# Substitutions in a minibinder against thioredoxin

The target was thioredoxin from a Bdellovibrionales bacterium.

Target sequence: MESFAACEKCQAVNRVNLATAQGRTPICAKCKEKLPIHAGVVTVTDKTMASLTSGSPIPVVVDFWADWCGPCKAFAPIFADVARELGGRFVFAKLDTDANPHSSARFNIRGIPSLIAFSKGKELARSSGAMPPQAFKSWLAGLAR

Starting binder: DDRLYLQEFAFRPPGRKYPVIYARLRYRNSRGETEYFSLAYPYRKDSYDERDLRRDFYERYWHYLRRRFGVDRLYFE

Predicted complex (target, then binder):
């Protein structure tokens, strides 16, 4: 199963084998920096959002969150578990809205957590609020048709 | 019961300068089970009276909730 990560330094989109990436951080093929992926979840920022969402050959689901957000913290393990189960069908990415105000403004994030799914740089769908695992998986299934 | 119930609170999380609203919505899903979804957002208004919090939540989310759940009002708990 494969995922995709944009290098924070050079923004190149790298394919990542999720099975071999367990327990070690893959590196960018171009610049050799560690890729922002951990346990199948990719970190994106204002710098890398466009590269990842446009450059990924599979849909990208971005979880918009912040440290102060209790519902975001409650959703984080659900997001991580689903990313482990459905890795390879979607890129599962997270964006810290406090650290990345440009993306929060651009996508008009009015409350968090918010999920936005992208394909080839275009928004497919969005959902507001932390949700149980089955609701999240059902939402994703509607996208992967 | 197809009602959408809102419970909300204003809190100031540790290390934060201003309060946030935590909102939990309770509804019945397509399988007839009770289900919740929760969200949070910054609140920078002067009043934390429940009616003012509800009005702000309505202004912020009503169109989204109406479209998502097909409901004609919120109920408060």

All structures and effects on binding described here were computed, and none has been tested by experiment.

## 1. Y22E

Y22E was predicted to be severely damaging. In the binder's second strand, Y22 had hydrogen-bonded to the backbone of target W68 and rested against target P71. With glutamate, the binder could not be placed reliably, perhaps because this design depended on the tyrosine's reach.

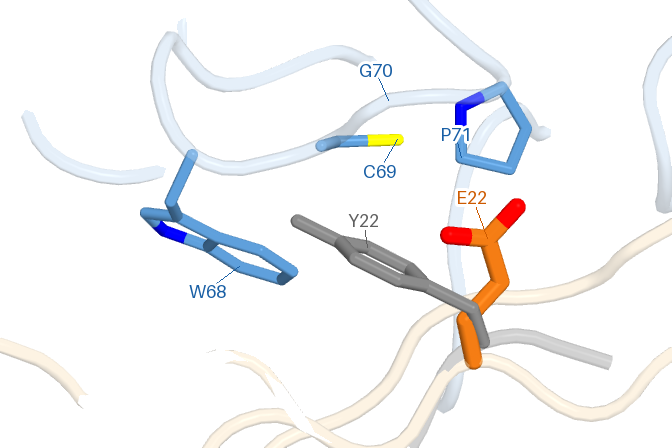
Binder Y22E near target W68, C69, G70 and P71, with the old side chain gray, the new one orange and target residues blue. These views use one predicted model apiece and draw its polar contacts as dashes; the text counts only contacts that most of the models share.

## 2. S38V and L39W

S38V with L39W, both in the third strand, underperformed the starting design in silico. V38 kept serine's contact with target P71 and its backbone hydrogen bond to target A130, while W39 reached target G111 as well as G129. Elsewhere, some contacts formed, but binder R16 lost its salt bridge to target D98 and binder E35 left target P132. The extra bulk may have shifted the fit.

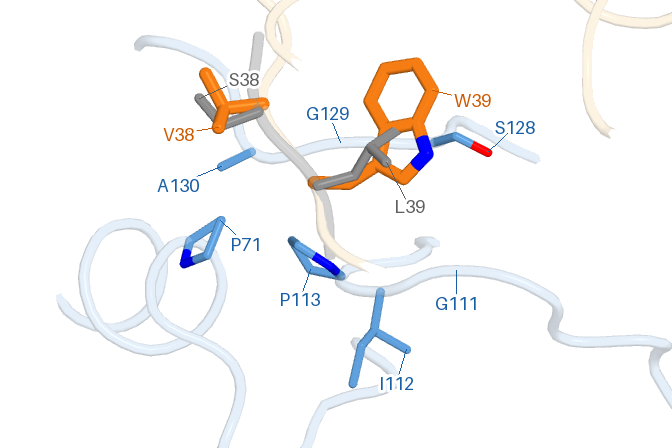
Binder S38V and L39W beside target P71, G111, G129 and A130.

## 3. R68Y

R68Y was computed to be unfavorable. From the binder's helix, R68 had hydrogen-bonded to the backbone of target S128, and the variant had no dependable binding pose. A rigid ring may have been a poor replacement for a flexible hydrogen-bond donor.

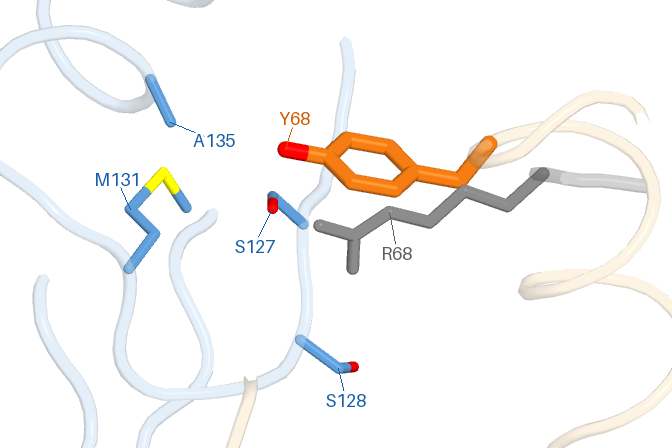
Binder R68Y with target S127, S128, M131 and A135.

## 4. E35S and Y64D

Together, E35S and Y64D were predicted to bind far worse. E35, in the third strand, had touched target P132, while Y64, in the helix, had lain against target S128 and hydrogen-bonded to its backbone. Both side chains became shorter and the pose became uncertain, but neither could be blamed alone.

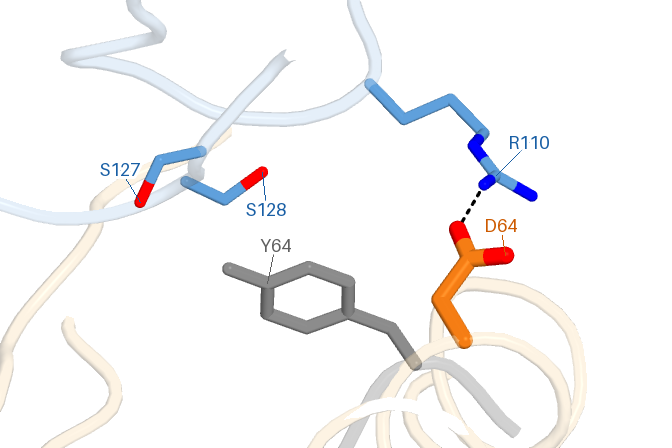
Binder Y64D near target R110, S127 and S128.

## 5. Y61L

Y61L underperformed badly in silico. The helix residue Y61 had hydrogen-bonded to the backbone of target G111, which a leucine side chain cannot do. No trustworthy pose emerged, suggesting that the starting design relied on this bond.

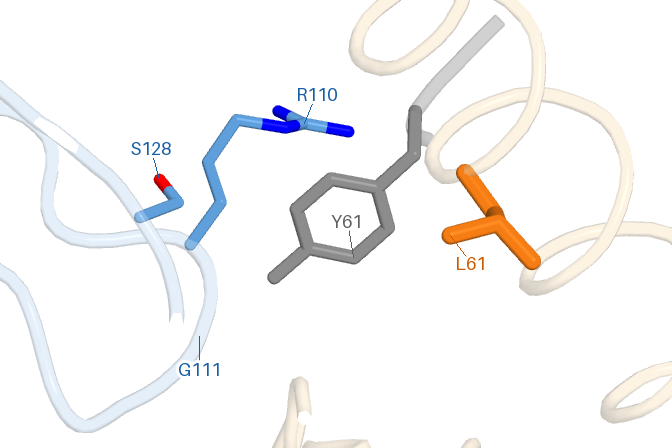
Binder Y61L, overlaid on the earlier pose, with target R110, G111 and S128.

## 6. F37Y and S38D

F37Y with S38D outperformed the starting design in silico and became the running best. The ring at binder position 37 moved from target S128 and G129 to M131, while D38 kept the contact with target P71 and the backbone bond to target A130. Binder R60 settled against target R110, although binder E35 left target P132 and binder R68 lost its bond to the backbone of target S128. The ring's new seat may have helped, but this step could not separate the two substitutions.

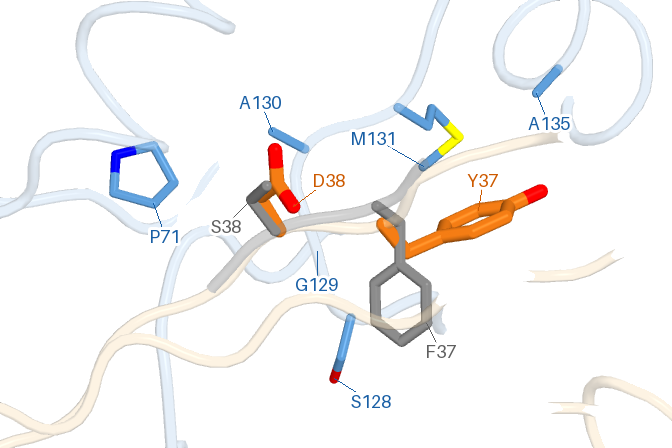
Binder F37Y and S38D with target P71, S128, G129, A130 and M131.

## 7. D38W and R68Q

D38W plus R68Q was computed to be highly unfavorable. Binder D38 had sat against target P71 while pairing with the backbone of target A130, and binder R68 had hydrogen-bonded to target S127. The variant's pose was unreliable. Tryptophan could have crowded the strand pairing, though it was not tested alone.

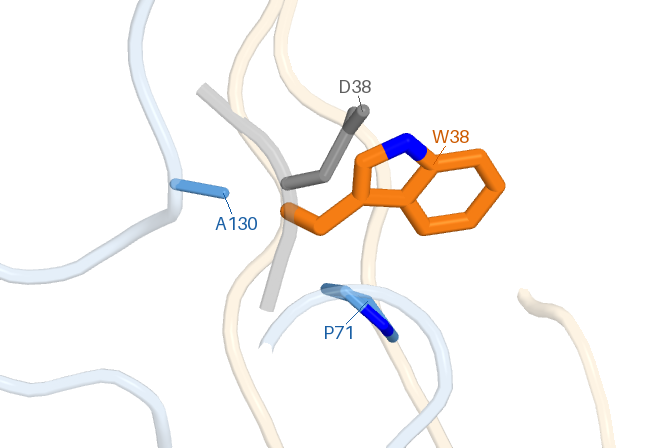
Binder D38W, overlaid on the earlier pose, beside target P71 and A130.

## 8. Y37F and R60W

The combination of Y37F and R60W was predicted to bind worse than the running best. Binder F37 still touched target M131. In the helix, W60 stayed against target R110 but lacked arginine's hydrogen bond to that residue's backbone. A new bond from binder Y64 to target S127 apparently did not offset the loss of that bond, the tyrosine hydroxyl, or both.

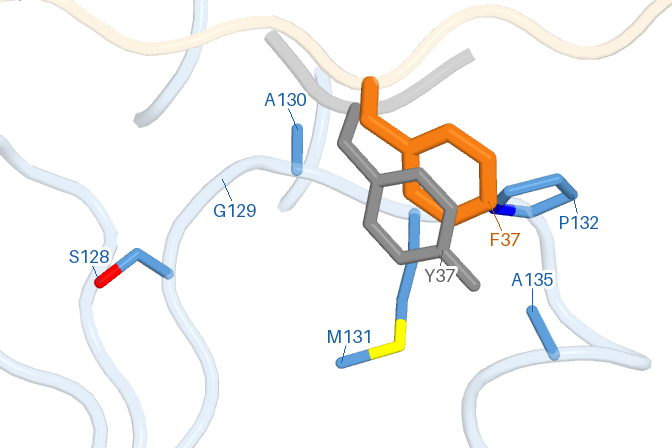
Binder Y37F near target S128, G129, M131 and P132.

## 9. Y22E

Y22E, now made alongside Y37 and D38, was predicted to be advantageous and joined the running best. In this background, binder Y22 only touched target P71, and glutamate preserved that contact. Unlike in step 1, there was no hydrogen bond to target W68 to lose. That may explain why the substitution became affordable, although the contacts did not explain the gain.

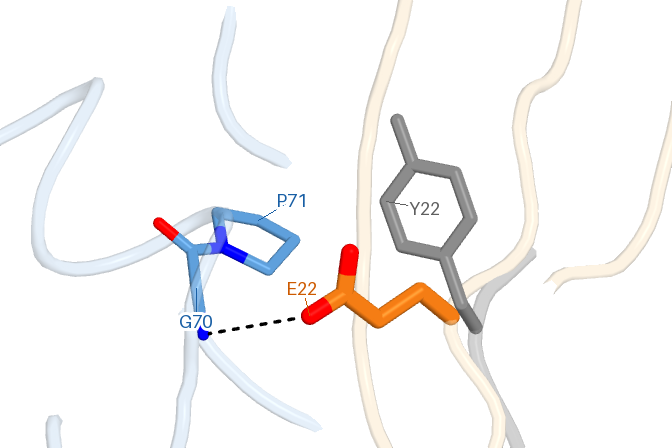
Binder Y22E beside target G70 and P71.

## 10. Y61L

On the new running best, Y61L was predicted to be very damaging. Binder Y61 still hydrogen-bonded to the backbone of target G111, and leucine again left the pose unresolved. This design, too, seemed to need that anchor.

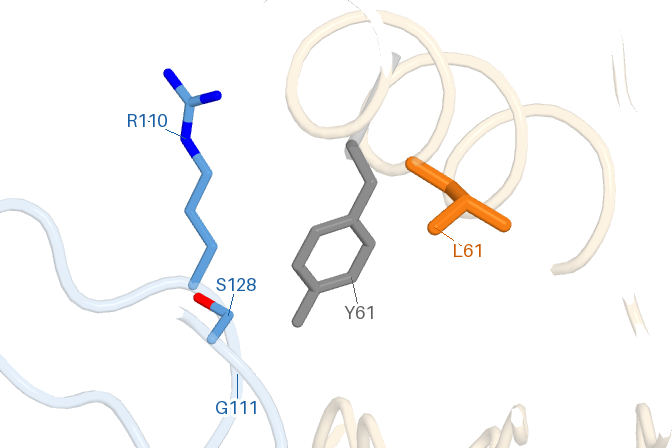
Binder Y61L, superimposed on the earlier pose, near target R110, G111 and S128.

## 11. Y37F

Y37F alone was predicted to bind much worse. Without its hydroxyl, the binder's ring left target M131 and returned to S128 and G129, while binder P13 picked up target W68. This isolated a preference for tyrosine in this background. The hydroxyl may have influenced where the ring sat, but phenylalanine had reached M131 in step 8, so that contact was probably not the whole explanation.

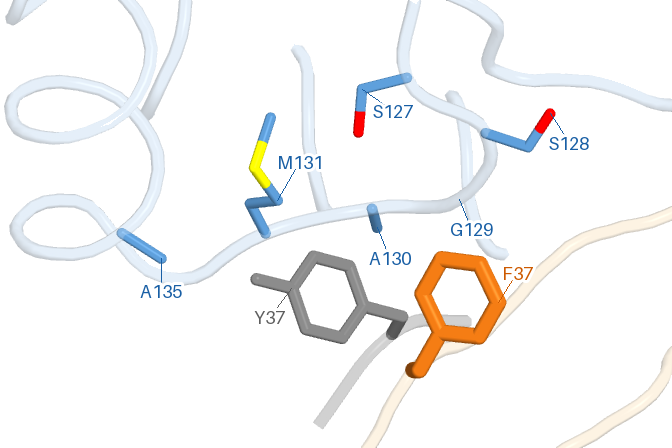
Binder Y37F with target S128, G129, A130 and M131.

## 12. R16I

R16I was computed to be strongly unfavorable. From a binder loop, R16 had leaned on target W68 and formed a salt bridge with target D98. The shorter, uncharged isoleucine made no lasting contact. Binder Y64 also lost its hold on target S127 and S128, suggesting that the disturbance spread across the interface.

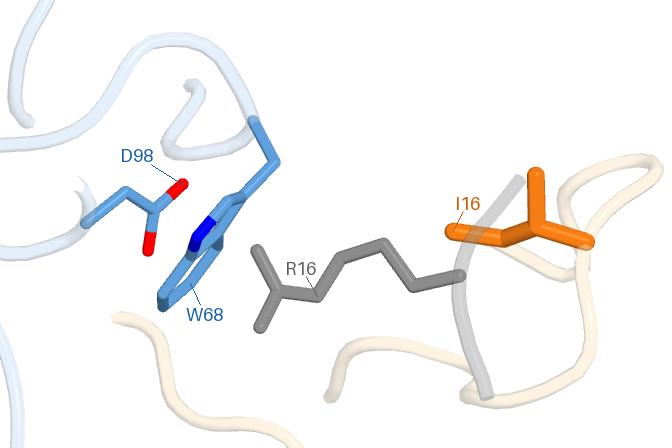
Binder R16I near target W68 and D98.

## 13. E35R and Y64N

E35R with Y64N underperformed the running best by a wide margin in silico. Binder E35 had touched target A135, and binder Y64 had covered target S127 and S128, hydrogen-bonding to the S128 backbone. The variant could not be positioned with confidence, so the charge reversal, the missing ring or both could have been responsible.

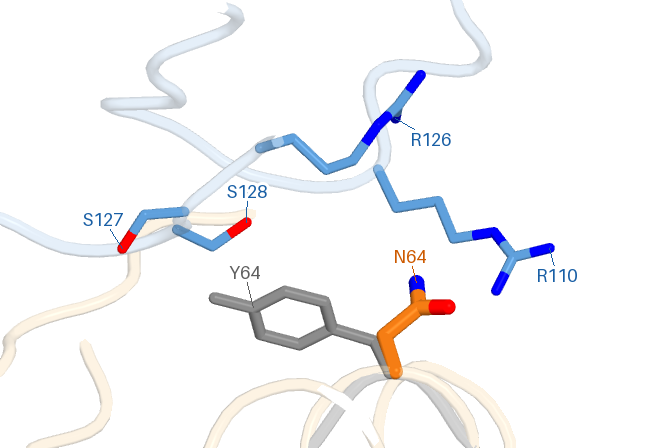
Binder Y64N, overlaid on the earlier pose, with target R110, R126, S127 and S128.

## 14. Y64D and R68Q

Y64D with R68Q was predicted to bind better, and both entered the running best. Binder D64 gave up tyrosine's contacts with target S127 and S128 and formed a salt bridge with target R110. Binder Q68 kept arginine's hold on S127 and took over the contact and backbone hydrogen bond at S128. Binder E35 also regained target P132, and binder Y61 drew against target G111.

The substitutions looked complementary: glutamine covered the site that tyrosine vacated, while aspartate met a positive charge. Each had appeared in an unfavorable pair in step 4 or 7, with a different partner and background.

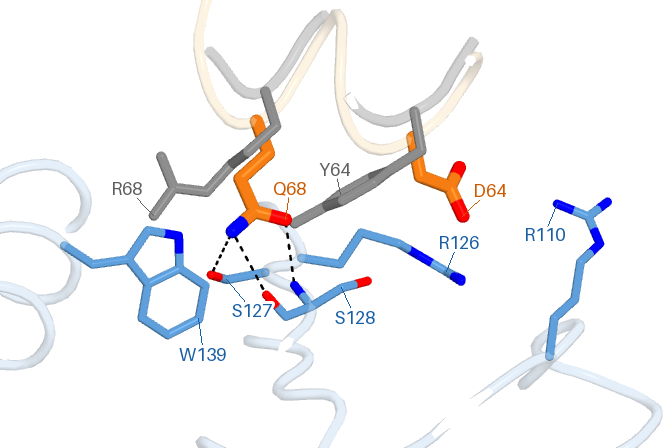
Binder Y64D and R68Q with target R110, S127 and S128.

## 15. T34V

T34V was predicted to be tolerated, with essentially no change, and was not kept. Neither threonine nor the similarly sized valine made a persistent target contact from this position in the third strand.

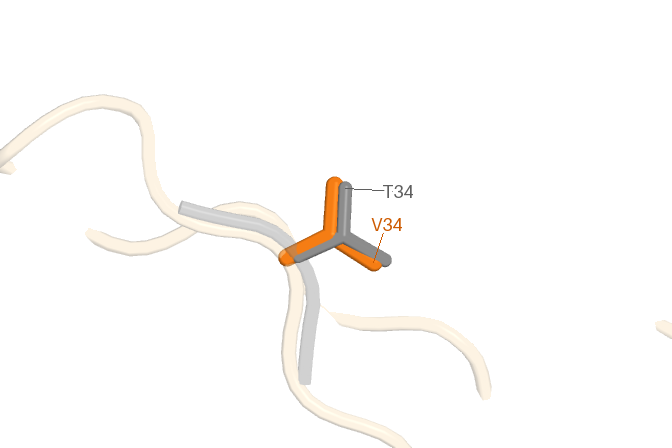
Binder T34V, with no target residue close enough to be drawn.

## 16. L65Y and Q68N

L65Y with Q68N was computed to be highly unfavorable. In the helix, L65 had only grazed target S128, whereas Y65 lay against it and hydrogen-bonded to its backbone. N68, however, lost glutamine's hydrogen bonds to target S127 and S128 and merely brushed S127. Binder Y37 gained target P132 and A135, while binder L39 left target G129. Asparagine may have been too short, or the new tyrosine may have displaced it.

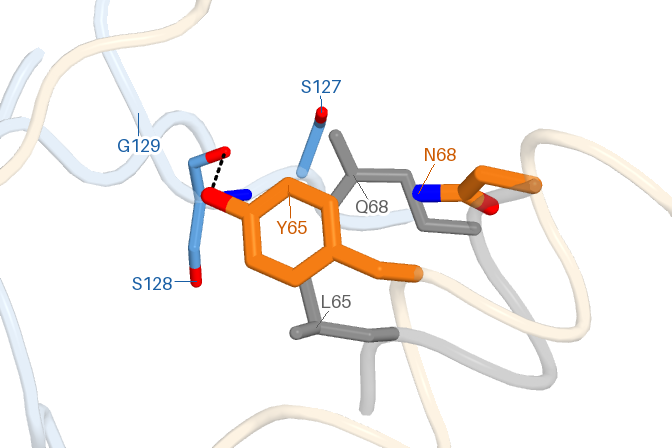
Binder L65Y and Q68N near target S127, S128 and G129.

## 17. R60Q

R60Q performed about as well as the running best in silico and was not carried forward. Binder R60 had rested against target R110, and glutamine exchanged this for a hydrogen bond involving the backbone. Binder Y61 gained contact with R110, and binder L39 shifted from target G129 to G111. A positive charge at position 60 appeared dispensable.

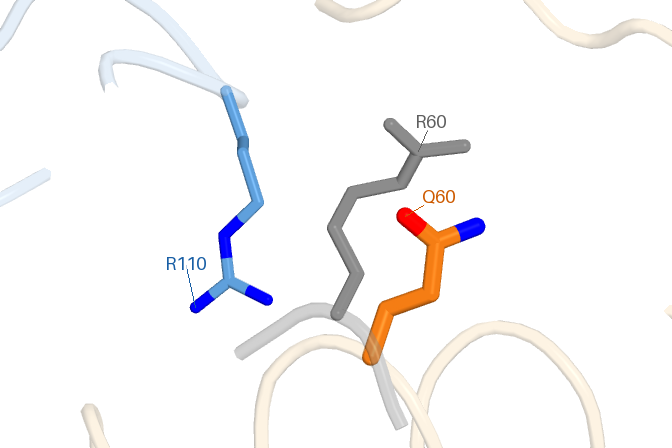
Binder R60Q beside target R110.

## 18. Y61L

This time, Y61L was predicted to be tolerated, though it brought no gain and was not kept. Leucine lost tyrosine's contact and hydrogen bond with target G111. Binder P13 and A40 gained target W68, A40 left target P71, and binder Y41 met target R110. In contrast to steps 5 and 10, D64 and Q68 may have secured the helix well enough to make Y61 optional.

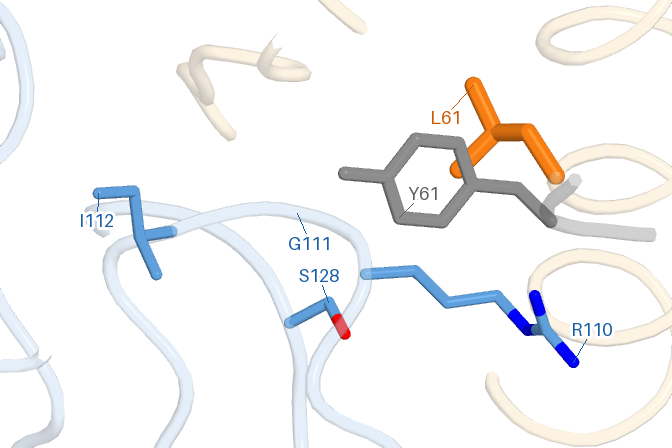
Binder Y61L with target R110, G111, I112 and S128.

## What this target wants from a binder

The best design came from step 14 and carried Y22E, F37Y, S38D, Y64D and R68Q. It had a confidently modeled interface and was predicted to bind far better than the start.

Final binder: DDRLYLQEFAFRPPGRKYPVIEARLRYRNSRGETEYYDLAYPYRKDSYDERDLRRDFYERYWHDLRRQFGVDRLYFE

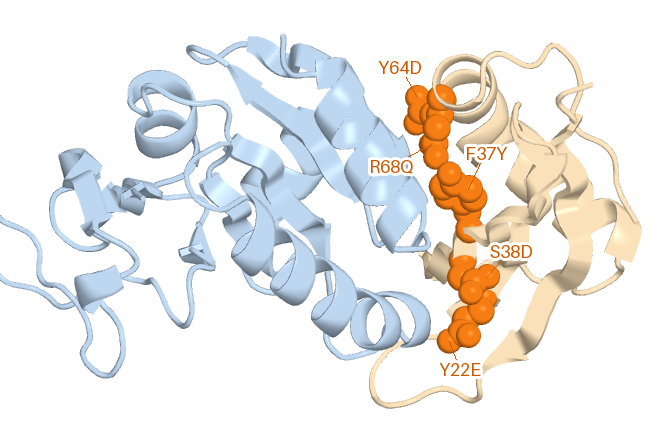
The final complex, with the target pale blue, the binder pale orange and side chains that differ from the start as orange spheres.

The predictions favored a binder strand that paired with the target's backbone, through D38 to target A130 and A40 to target I112. Along that strand, they favored tyrosine at 37 against target G129 and M131, and modest side chains at 38 and 39. Tryptophan at either position appeared only in unfavorable pairs. Binder V20 and P42 supplied nonpolar contact with target W68, and binder E22, D38 and A40 surrounded target P71.

On the helix, the favored combination was an acid at 64 facing target R110 and a glutamine at 68, long enough to hydrogen-bond to target S127 and S128. Position 60 accepted arginine or glutamine, and position 34 threonine or valine.

The predictions argued against phenylalanine in place of Y37, tyrosine at 68, and Q68N combined with L65Y. They also argued against isoleucine in place of R16, although that arginine was not among the final design's steady contacts. Replacing Y22 was favorable only once its hydrogen bond had gone, and replacing Y61 was tolerated only with D64 and Q68 present, so a tyrosine bonded to the target's backbone was best left until other contacts could support the pose.